# Editing a minibinder against a KANL3/Tex30 hydrolase-like protein

The most distinctive residue of this site is a serine, set in the tight turn where alpha/beta hydrolases typically carry their nucleophile. Around it lie loops rich in glycine and proline, several phenylalanines and a set of arginines. The target is a bacterial KANL3/Tex30 alpha/beta hydrolase-like domain-containing protein, and its partner is an 88-residue minibinder. All structures and binding effects here are computed predictions, with no laboratory measurement behind them.

Target sequence: MRVVLGHGASGNAASMKPYVVGFKRRGIDAIAIDLPRGGAERAIPVFIKTSGRGHDVIGGGQSFGGRVASMAAIEADFGGLVLFSYPLHRPGFPDQLRTEHFPQIRCPTLFMSGDRDPFARIELLKEKIKLIPDARLEIFKGQGHGLLAVLDDALDVATDFIKQIK

Starting design: FPDFNLPLEPGESFAVEQEDRPKSALLRVAAAPGGFDEYREFLAQLRDDAPENEEITVEERLDGDGNLLVVIEVRYLTPEEAREARRR

Co-folded model of the target and the binder:
Amino acid sequence: MRVVLGHGASGNAASMKPYVVGFKRRGIDAIAIDLPRGGAERAIPVFIKTSGRGHDVIGGGQSFGGRVASMAAIEADFGGLVLFSYPLHRPGFPDQLRTEHFPQIRCPTLFMSGDRDPFARIELLKEKIKLIPDARLEIFKGQGHGLLAVLDDALDVATDFIKQIK
Amino acid sequence: FPDFNLPLEPGESFAVEQEDRPKSALLRVAAAPGGFDEYREFLAQLRDDAPENEEITVEERLDGDGNLLVVIEVRYLTPEEAREARRR
Repeated sequence: MRVVLGHGASGNAASMKPYVVGFKRRGIDAIAIDLPRGGAERAIPVFIKTSGRGHDVIGGGQSFGGRVASMAAIEADFGGLVLFSYPLHRPGFPDQLRTEHFPQIRCPTLFMSGDRDPFARIELLKEKIKLIPDARLEIFKGQGHGLLAVLDDALDVATDFIKQIK
Repeated sequence: FPDFNLPLEPGESFAVEQEDRPKSALLRVAAAPGGFDEYREFLAQLRDDAPENEEITVEERLDGDGNLLVVIEVRYLTPEEAREARRR
């Protein structure tokens, strides 16, 4: 299985280097993708062009990049999703949710989020992941949007999750 | 910024408060140096998902402790105002 990671809206593939290196040190084949600016829908075909399709692909990413991967998983039939700080709602607007596609996600899905994340109110996240048939949430107490301060712990959880996918 | 009272909790590096107004929303943001990446992502996603009927203005300053204090106004435009803004 190969992990393919999208970056946050303010970043690029290089900003995912700690995640890629951390997966490789854990024996997980991983790469990062440069995604276009300006919205998740335009990024989906770019993600899939590099990731390919099928159960050997684990999609994921940080923030925006994870959202793109979760949408791409529906079209490309990914074997799993690993989502670091999923941006559940538009920043500052918790009623503008990014969950419409959740019921269509068929693969095992891991959410890894801080409980102080302003992009994802934790009680809303706990509720909305139930729309995904096979979803798991790991909460990192005291963390905001981004998991770099606890990245080793998040990568350990993600690696165990990936190794359990059949 | 006469009474910017969005304090960061101990160990917290980013905080945001929203105030709704009749024709806008006001977002007050505080970011410690460890939260500057979070702030950049916040602003990028706010702008990327902005409908054409929104105009976003941002005022930033540093306080004496090196924190960013940010006031963001998201102004809701009439259709005519939105057309004018696109031509600028």

The serine is target S63. From the binder's first helix, E41 and Q45 hydrogen-bond to it, while D49 pairs with target R67 and R98. The binder's strands meet target R90, F93 and P118. Each design below edits the running best, which at first is the starting design.

## E to K at position 54

With E to K installed at position 54, the binder is predicted to be far inferior. Binder E54, on the third strand, forms a salt bridge with target R90. Lysine reverses that charge, and the binder can no longer be placed reliably. Trading attraction for repulsion is the likely cause.

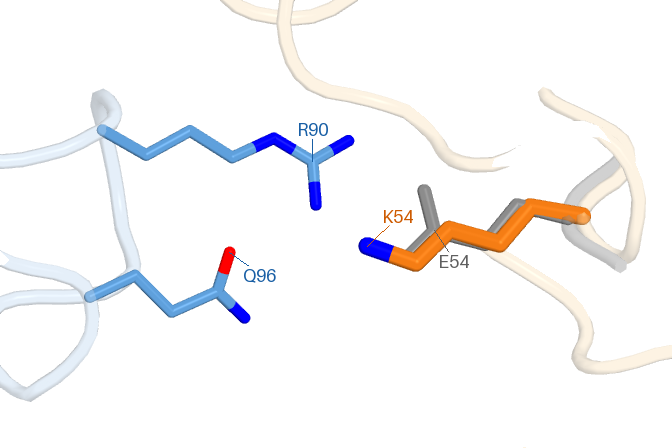
E to K at position 54, overlaid on the earlier pose, with the old side chain gray, the new one orange and target R90 and Q96 blue. Dashes in these pictures mark polar contacts in a single prediction; the discussion ignores those that don't recur across predictions.

## E to A at position 41

So, E to A at position 41 versus the running best: the variant is predicted to bind far more weakly. Binder E41 nestles against target G8, A9, S63 and F119, hydrogen-bonding to the backbone of A9 and S10 and the side chains of S10 and S63. An alanine side chain can make none of these bonds, which probably explains why no convincing complex forms.

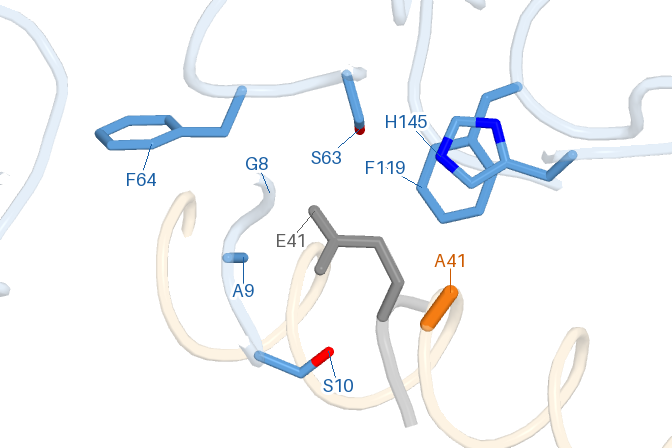
E to A at position 41, with target G8, A9, S10, S63 and F119.

## V to A at position 74

For V to A at position 74, the predicted call is far worse. Binder V74, on the fourth strand, rests against target F93, and with alanine the binding arrangement becomes uncertain. The lost methyl groups may support the target's ring, the binder's own fold, or both.

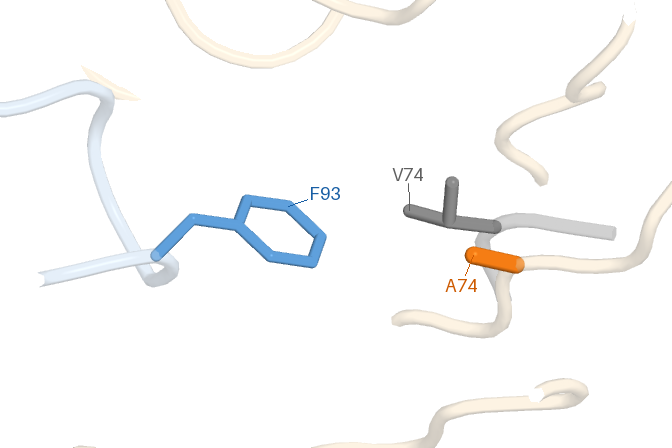
V to A at position 74, overlaid on the earlier pose beside target F93.

## E to M at position 41 and D to Q at position 49

When E to M at position 41 and D to Q at position 49 are introduced, the modelled complex is much weaker and has no dependable geometry. Methionine lacks the carboxylate that bonds to target S10 and S63, and glutamine lacks the charge that pairs with target R67 and R98. Either loss could be responsible.

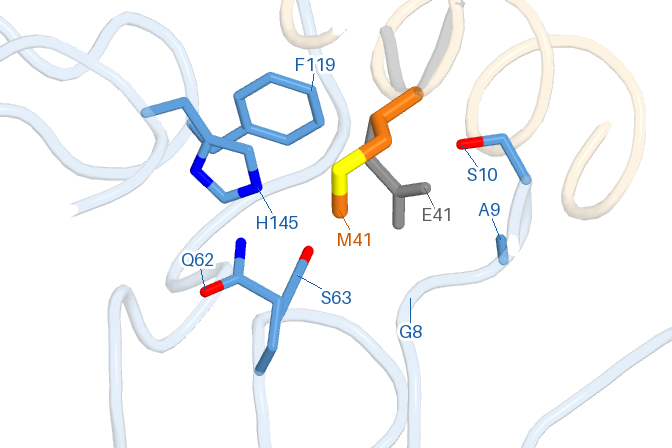
E to M at position 41, overlaid on the earlier pose near target A9, S10, S63 and F119.

## E to L at position 59

Introducing E to L at position 59 raises the binder's predicted affinity. Neither residue at this third-strand position keeps a lasting contact with the target, so contacts do not explain the gain. Leucine may simply suit the binder's sheet better. This design becomes the running best, and L59 is carried forward.

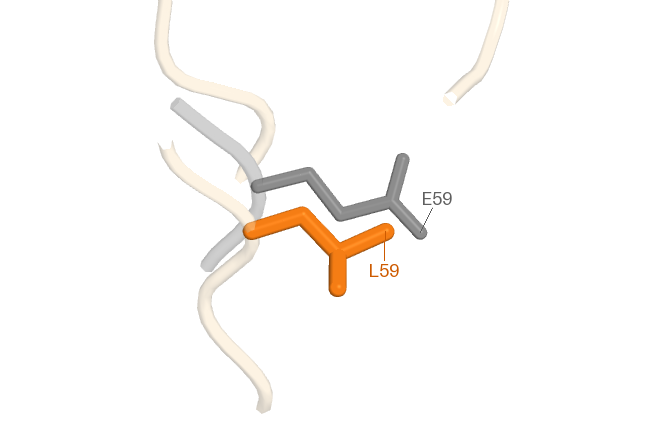
E to L at position 59, with no target residue near enough to draw.

## Q to M at position 18 and E to M at position 54

With Q to M at position 18 and E to M at position 54 installed, the binder is expected to be far inferior, and its placement is unresolved. Binder Q18, on the first strand, only grazes target G92, F93 and P94, whereas binder E54 pairs with target R90. Losing that salt bridge would fit the earlier lysine result, although the edit at 18 may contribute.

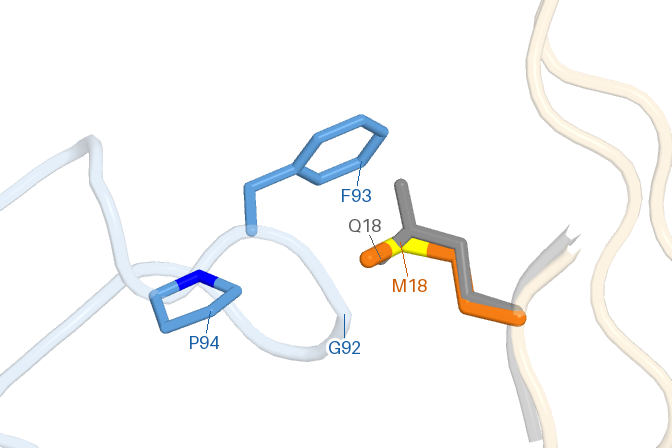
Q to M at position 18, overlaid on the earlier pose beside target G92, F93 and P94.

## R to Q at position 40 and E to L at position 41

Set R to Q at position 40 and E to L at position 41 against the running best: predicted binding is far weaker, with no trustworthy docking. Binder R40 only brushes target S10, so suspicion falls mainly on its neighbor. Leucine brings bulk but cannot replace the glutamate's hydrogen bonds to target A9, S10 and S63.

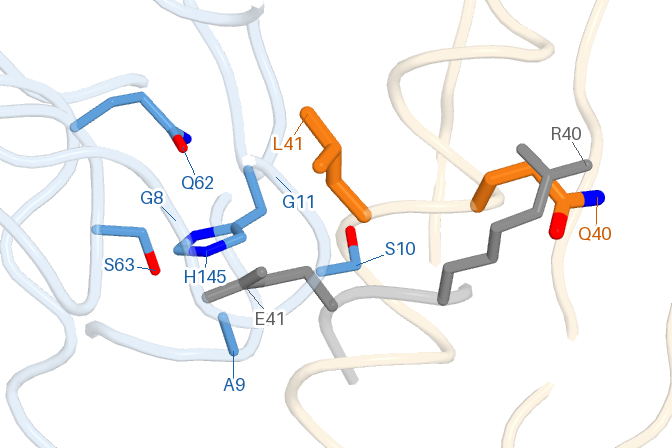
R to Q at position 40 and E to L at position 41, with target G8, A9, S10 and S63.

## F to V at position 42 and L to K at position 46

For F to V at position 42 with L to K at position 46, the computed call is far worse. On the first helix, binder F42 lies against target P91, G92 and F119. Binder L46 touches target F93 and hydrogen-bonds through its backbone to target R90. The variant finds no clear seat, plausibly because it both removes bulk from this nonpolar patch and adds a charge to it.

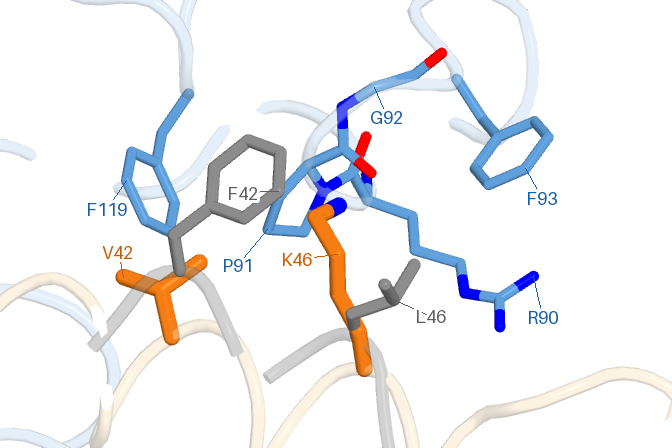
F to V at position 42 and L to K at position 46, overlaid on the earlier pose with target R90, P91, F93 and F119.

## F to Y at position 42 and V to I at position 74

When F to Y at position 42 and V to I at position 74 are introduced, the predicted complex is weaker. Binder Y42 keeps target P91 and F119 but loses G92, and binder I74 still meets target F93. Elsewhere, binder A25 leaves target F93, while binder Q18 gains contact with target G92 and a hydrogen bond to its backbone. Slightly larger side chains may be nudging a close fit out of place.

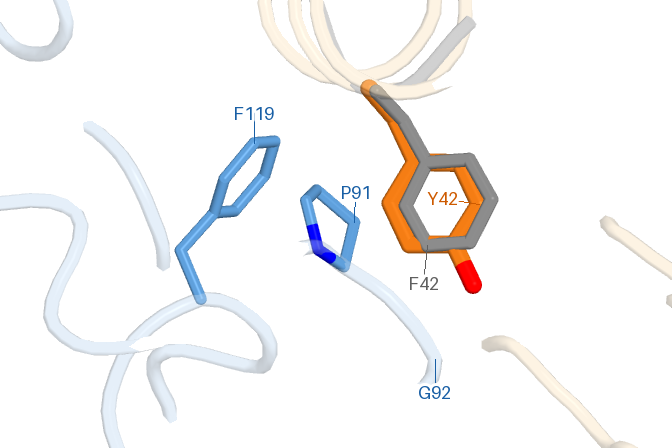
F to Y at position 42, with target P91, G92 and F119.

## E to N at position 41

Introducing E to N at position 41 sharply lowers predicted affinity and leaves the complex poorly defined. Asparagine can hydrogen-bond, but it is neutral and shorter than glutamate. Polarity alone seems insufficient to bridge target A9, S10 and S63.

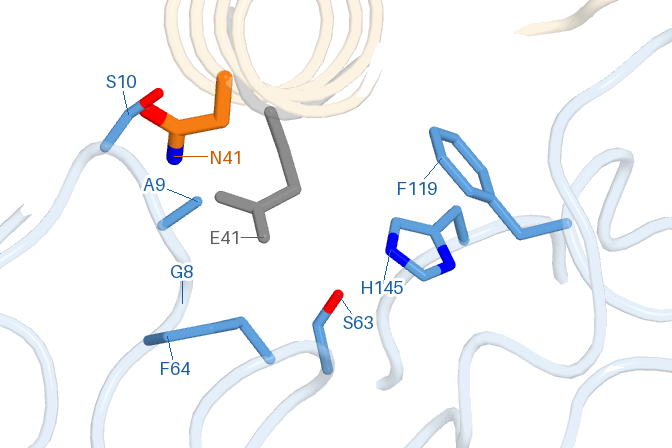
E to N at position 41, with target A9, S10, S63 and H145.

## E to A at position 41, alongside L59

With E to A installed at position 41, now in a binder carrying L59, the design is again predicted to be far inferior. No reliable placement emerges. Whatever L59 contributes, it apparently cannot make up for the hydrogen bonds around target S10 and S63.

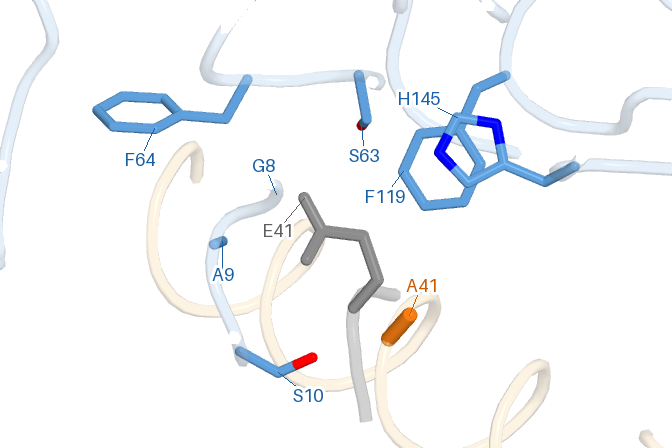
E to A at position 41, with target A9, S10, S63, F64 and H145.

## Q to R at position 18 and R to E at position 47

So, Q to R at position 18 with R to E at position 47 versus the running best: the variant is predicted to bind more tightly. Where binder Q18 merely skims a target loop, R18 forms a salt bridge with target D95, leans on F93 and hydrogen-bonds to the backbone of G92.

On the binder's first helix, R47 has no persistent partner, while E47 lightly touches target R37 and binder D48 now rests against that arginine. Both edits plausibly improve charge matching, and their shares cannot be separated. Both join L59 in the new running best.

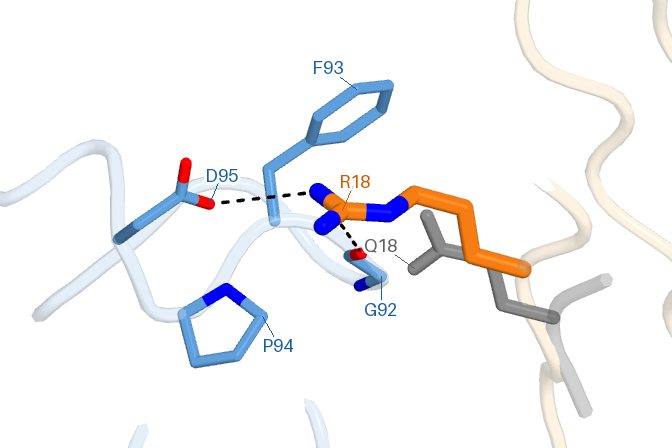
Q to R at position 18, with target G92, F93, P94 and D95.

## A to V at position 44

For A to V at position 44, the predicted call is far worse. Binder A44 sits against target A9 and S10, and with valine no credible binding mode appears. There is probably too little room for a branched side chain, and valine is also less comfortable in a helix.

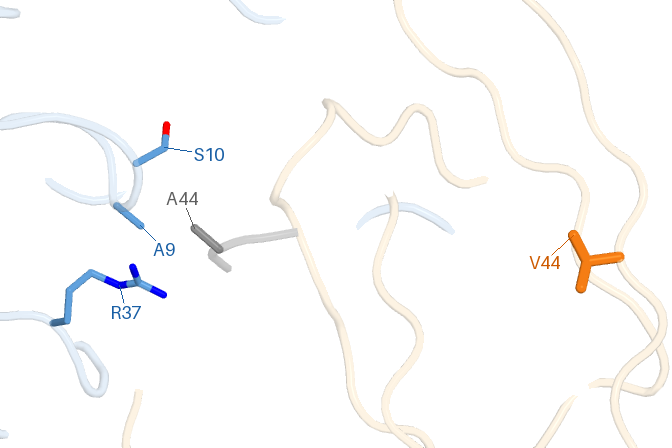
A to V at position 44, overlaid on the earlier pose with target A9, S10 and R37.

## D to M at position 48

When D to M is introduced at position 48, the modelled complex is about as tight as before. Binder D48 touches target R37 and G38 and forms a salt bridge with R37. Methionine instead lies along target A9, G38, G39 and F64, while binder E41 and A44 lose their packing against target S63 and S10, respectively. The gains and losses appear to cancel, and the running best keeps D48.

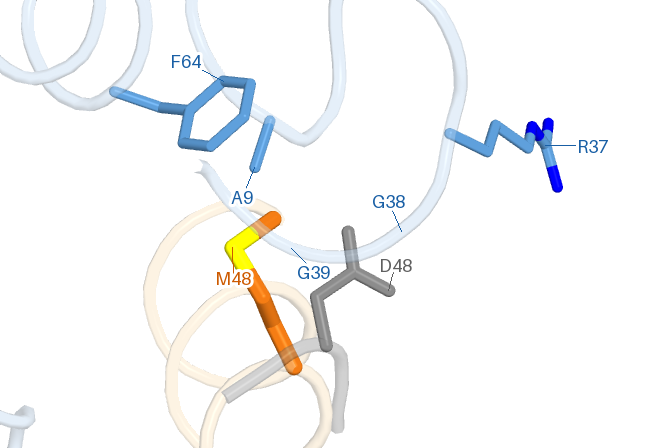
D to M at position 48, with target A9, R37, G38, G39 and F64.

## E to Y at position 38

Introducing E to Y at position 38 greatly lowers computed affinity. Binder E38, on the first helix, touches target H145 and hydrogen-bonds to its backbone. Tyrosine contacts target P118, F119 and H145 but gives up that bond. Binder L46 gains contact with target R90, yet binder F14 loses target P118 and binder R18 loses target G92 and F93. The ring may win local contact by shifting the wider interface.

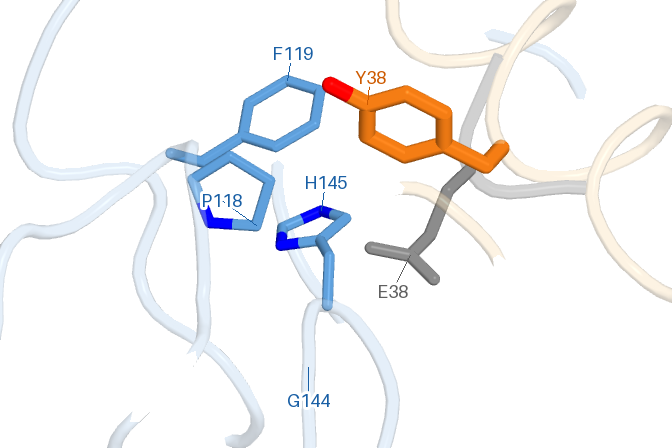
E to Y at position 38, with target P118, F119, G144 and H145.

## A to L at position 50

With A to L installed at position 50, the binder is predicted to be superior. This loop position makes only glancing contact with target R90, before and after. Elsewhere, binder E47 gains a salt bridge with target R37 and binder D48 a hydrogen bond to the backbone of target G38, while binder R18 loses its bond to target G92. The benefit may be indirect, through the seating of the adjoining helix. L50 is carried forward in the running best.

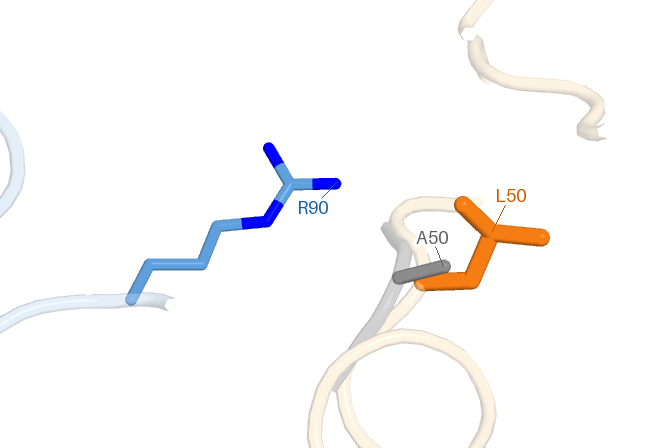
A to L at position 50, with target R90.

## A to P at position 25

Set A to P at position 25 against the running best: the variant is expected to bind much more weakly. Binder A25, on the second strand, touches target F93, and proline loses that contact. Other binder residues rearrange: L27 moves from target G92 to F93, V16 gains target P91 and R18 regains its bond to target G92, while F42 loses target G92 and E38 loses target P118. Proline has no backbone amide hydrogen and probably distorts the sheet.

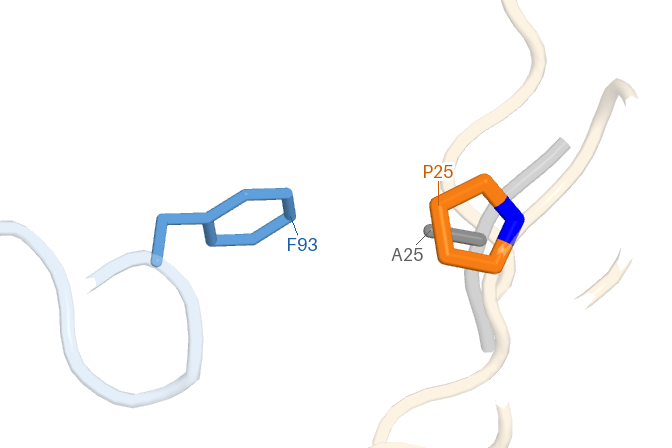
A to P at position 25, with target F93.

## F to M at position 42

For F to M at position 42, the computed call is far worse. Methionine still reaches target P91 and F119 but misses G92. Binder L27, E38 and Q45 also lose contact with target G92, P118 and P91, respectively. A flat, rigid ring seems to organize this patch in a way that a flexible nonpolar chain cannot.

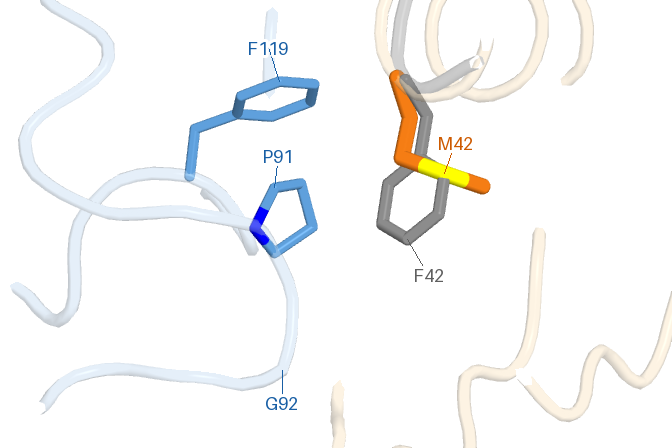
F to M at position 42, with target P91, G92 and F119.

## The final design

The overall best carries Q to R at position 18, R to E at position 47, A to L at position 50 and E to L at position 59. It is predicted to bind far better than the starting design, and its interface is modelled with confidence.

Final sequence: FPDFNLPLEPGESFAVEREDRPKSALLRVAAAPGGFDEYREFLAQLEDDLPENEEITVLERLDGDGNLLVVIEVRYLTPEEAREARRR

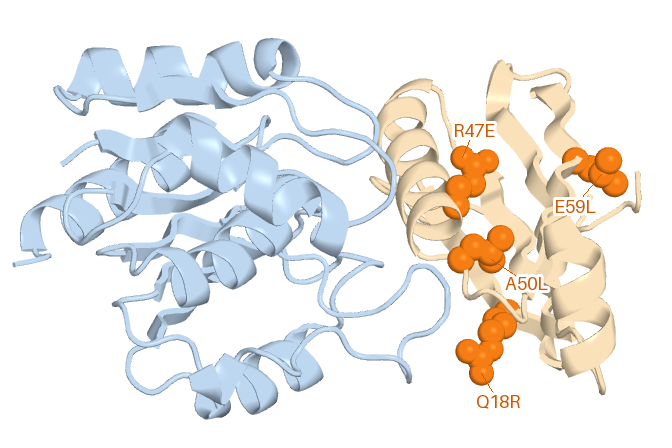
The whole final complex, with the target pale blue, the binder pale orange and side chains that differ from the start as orange spheres.

## What this target wants from a binder

The predictions favor a glutamate at binder position 41, hydrogen-bonded among target A9, S10 and S63. Every design replacing it is predicted to bind far worse. On the same helix they favor a small alanine at 44, phenylalanine at 42 against target P91, G92 and F119, and glutamate over tyrosine at 38. Binder Q45 links target S63 and R98, though no edit tests it.

They also favor matched charges: binder E54 for target R90, binder D49 for target R67 and R98, binder E47 for target R37, and binder R18 for target D95. Of these, only position 54 is tested alone. Binder position 48 accepts either aspartate or methionine. Around target F93, the models prefer the binder's nonpolar A25 and V74, and leucines at binder positions 50 and 59 help with little or no direct contact.

The edits to avoid, on these predictions, are those that remove the acid at binder position 41 or 54, add bulk at 38 or 44, replace the phenylalanine at 42, shrink 74, or put proline into the strand at 25.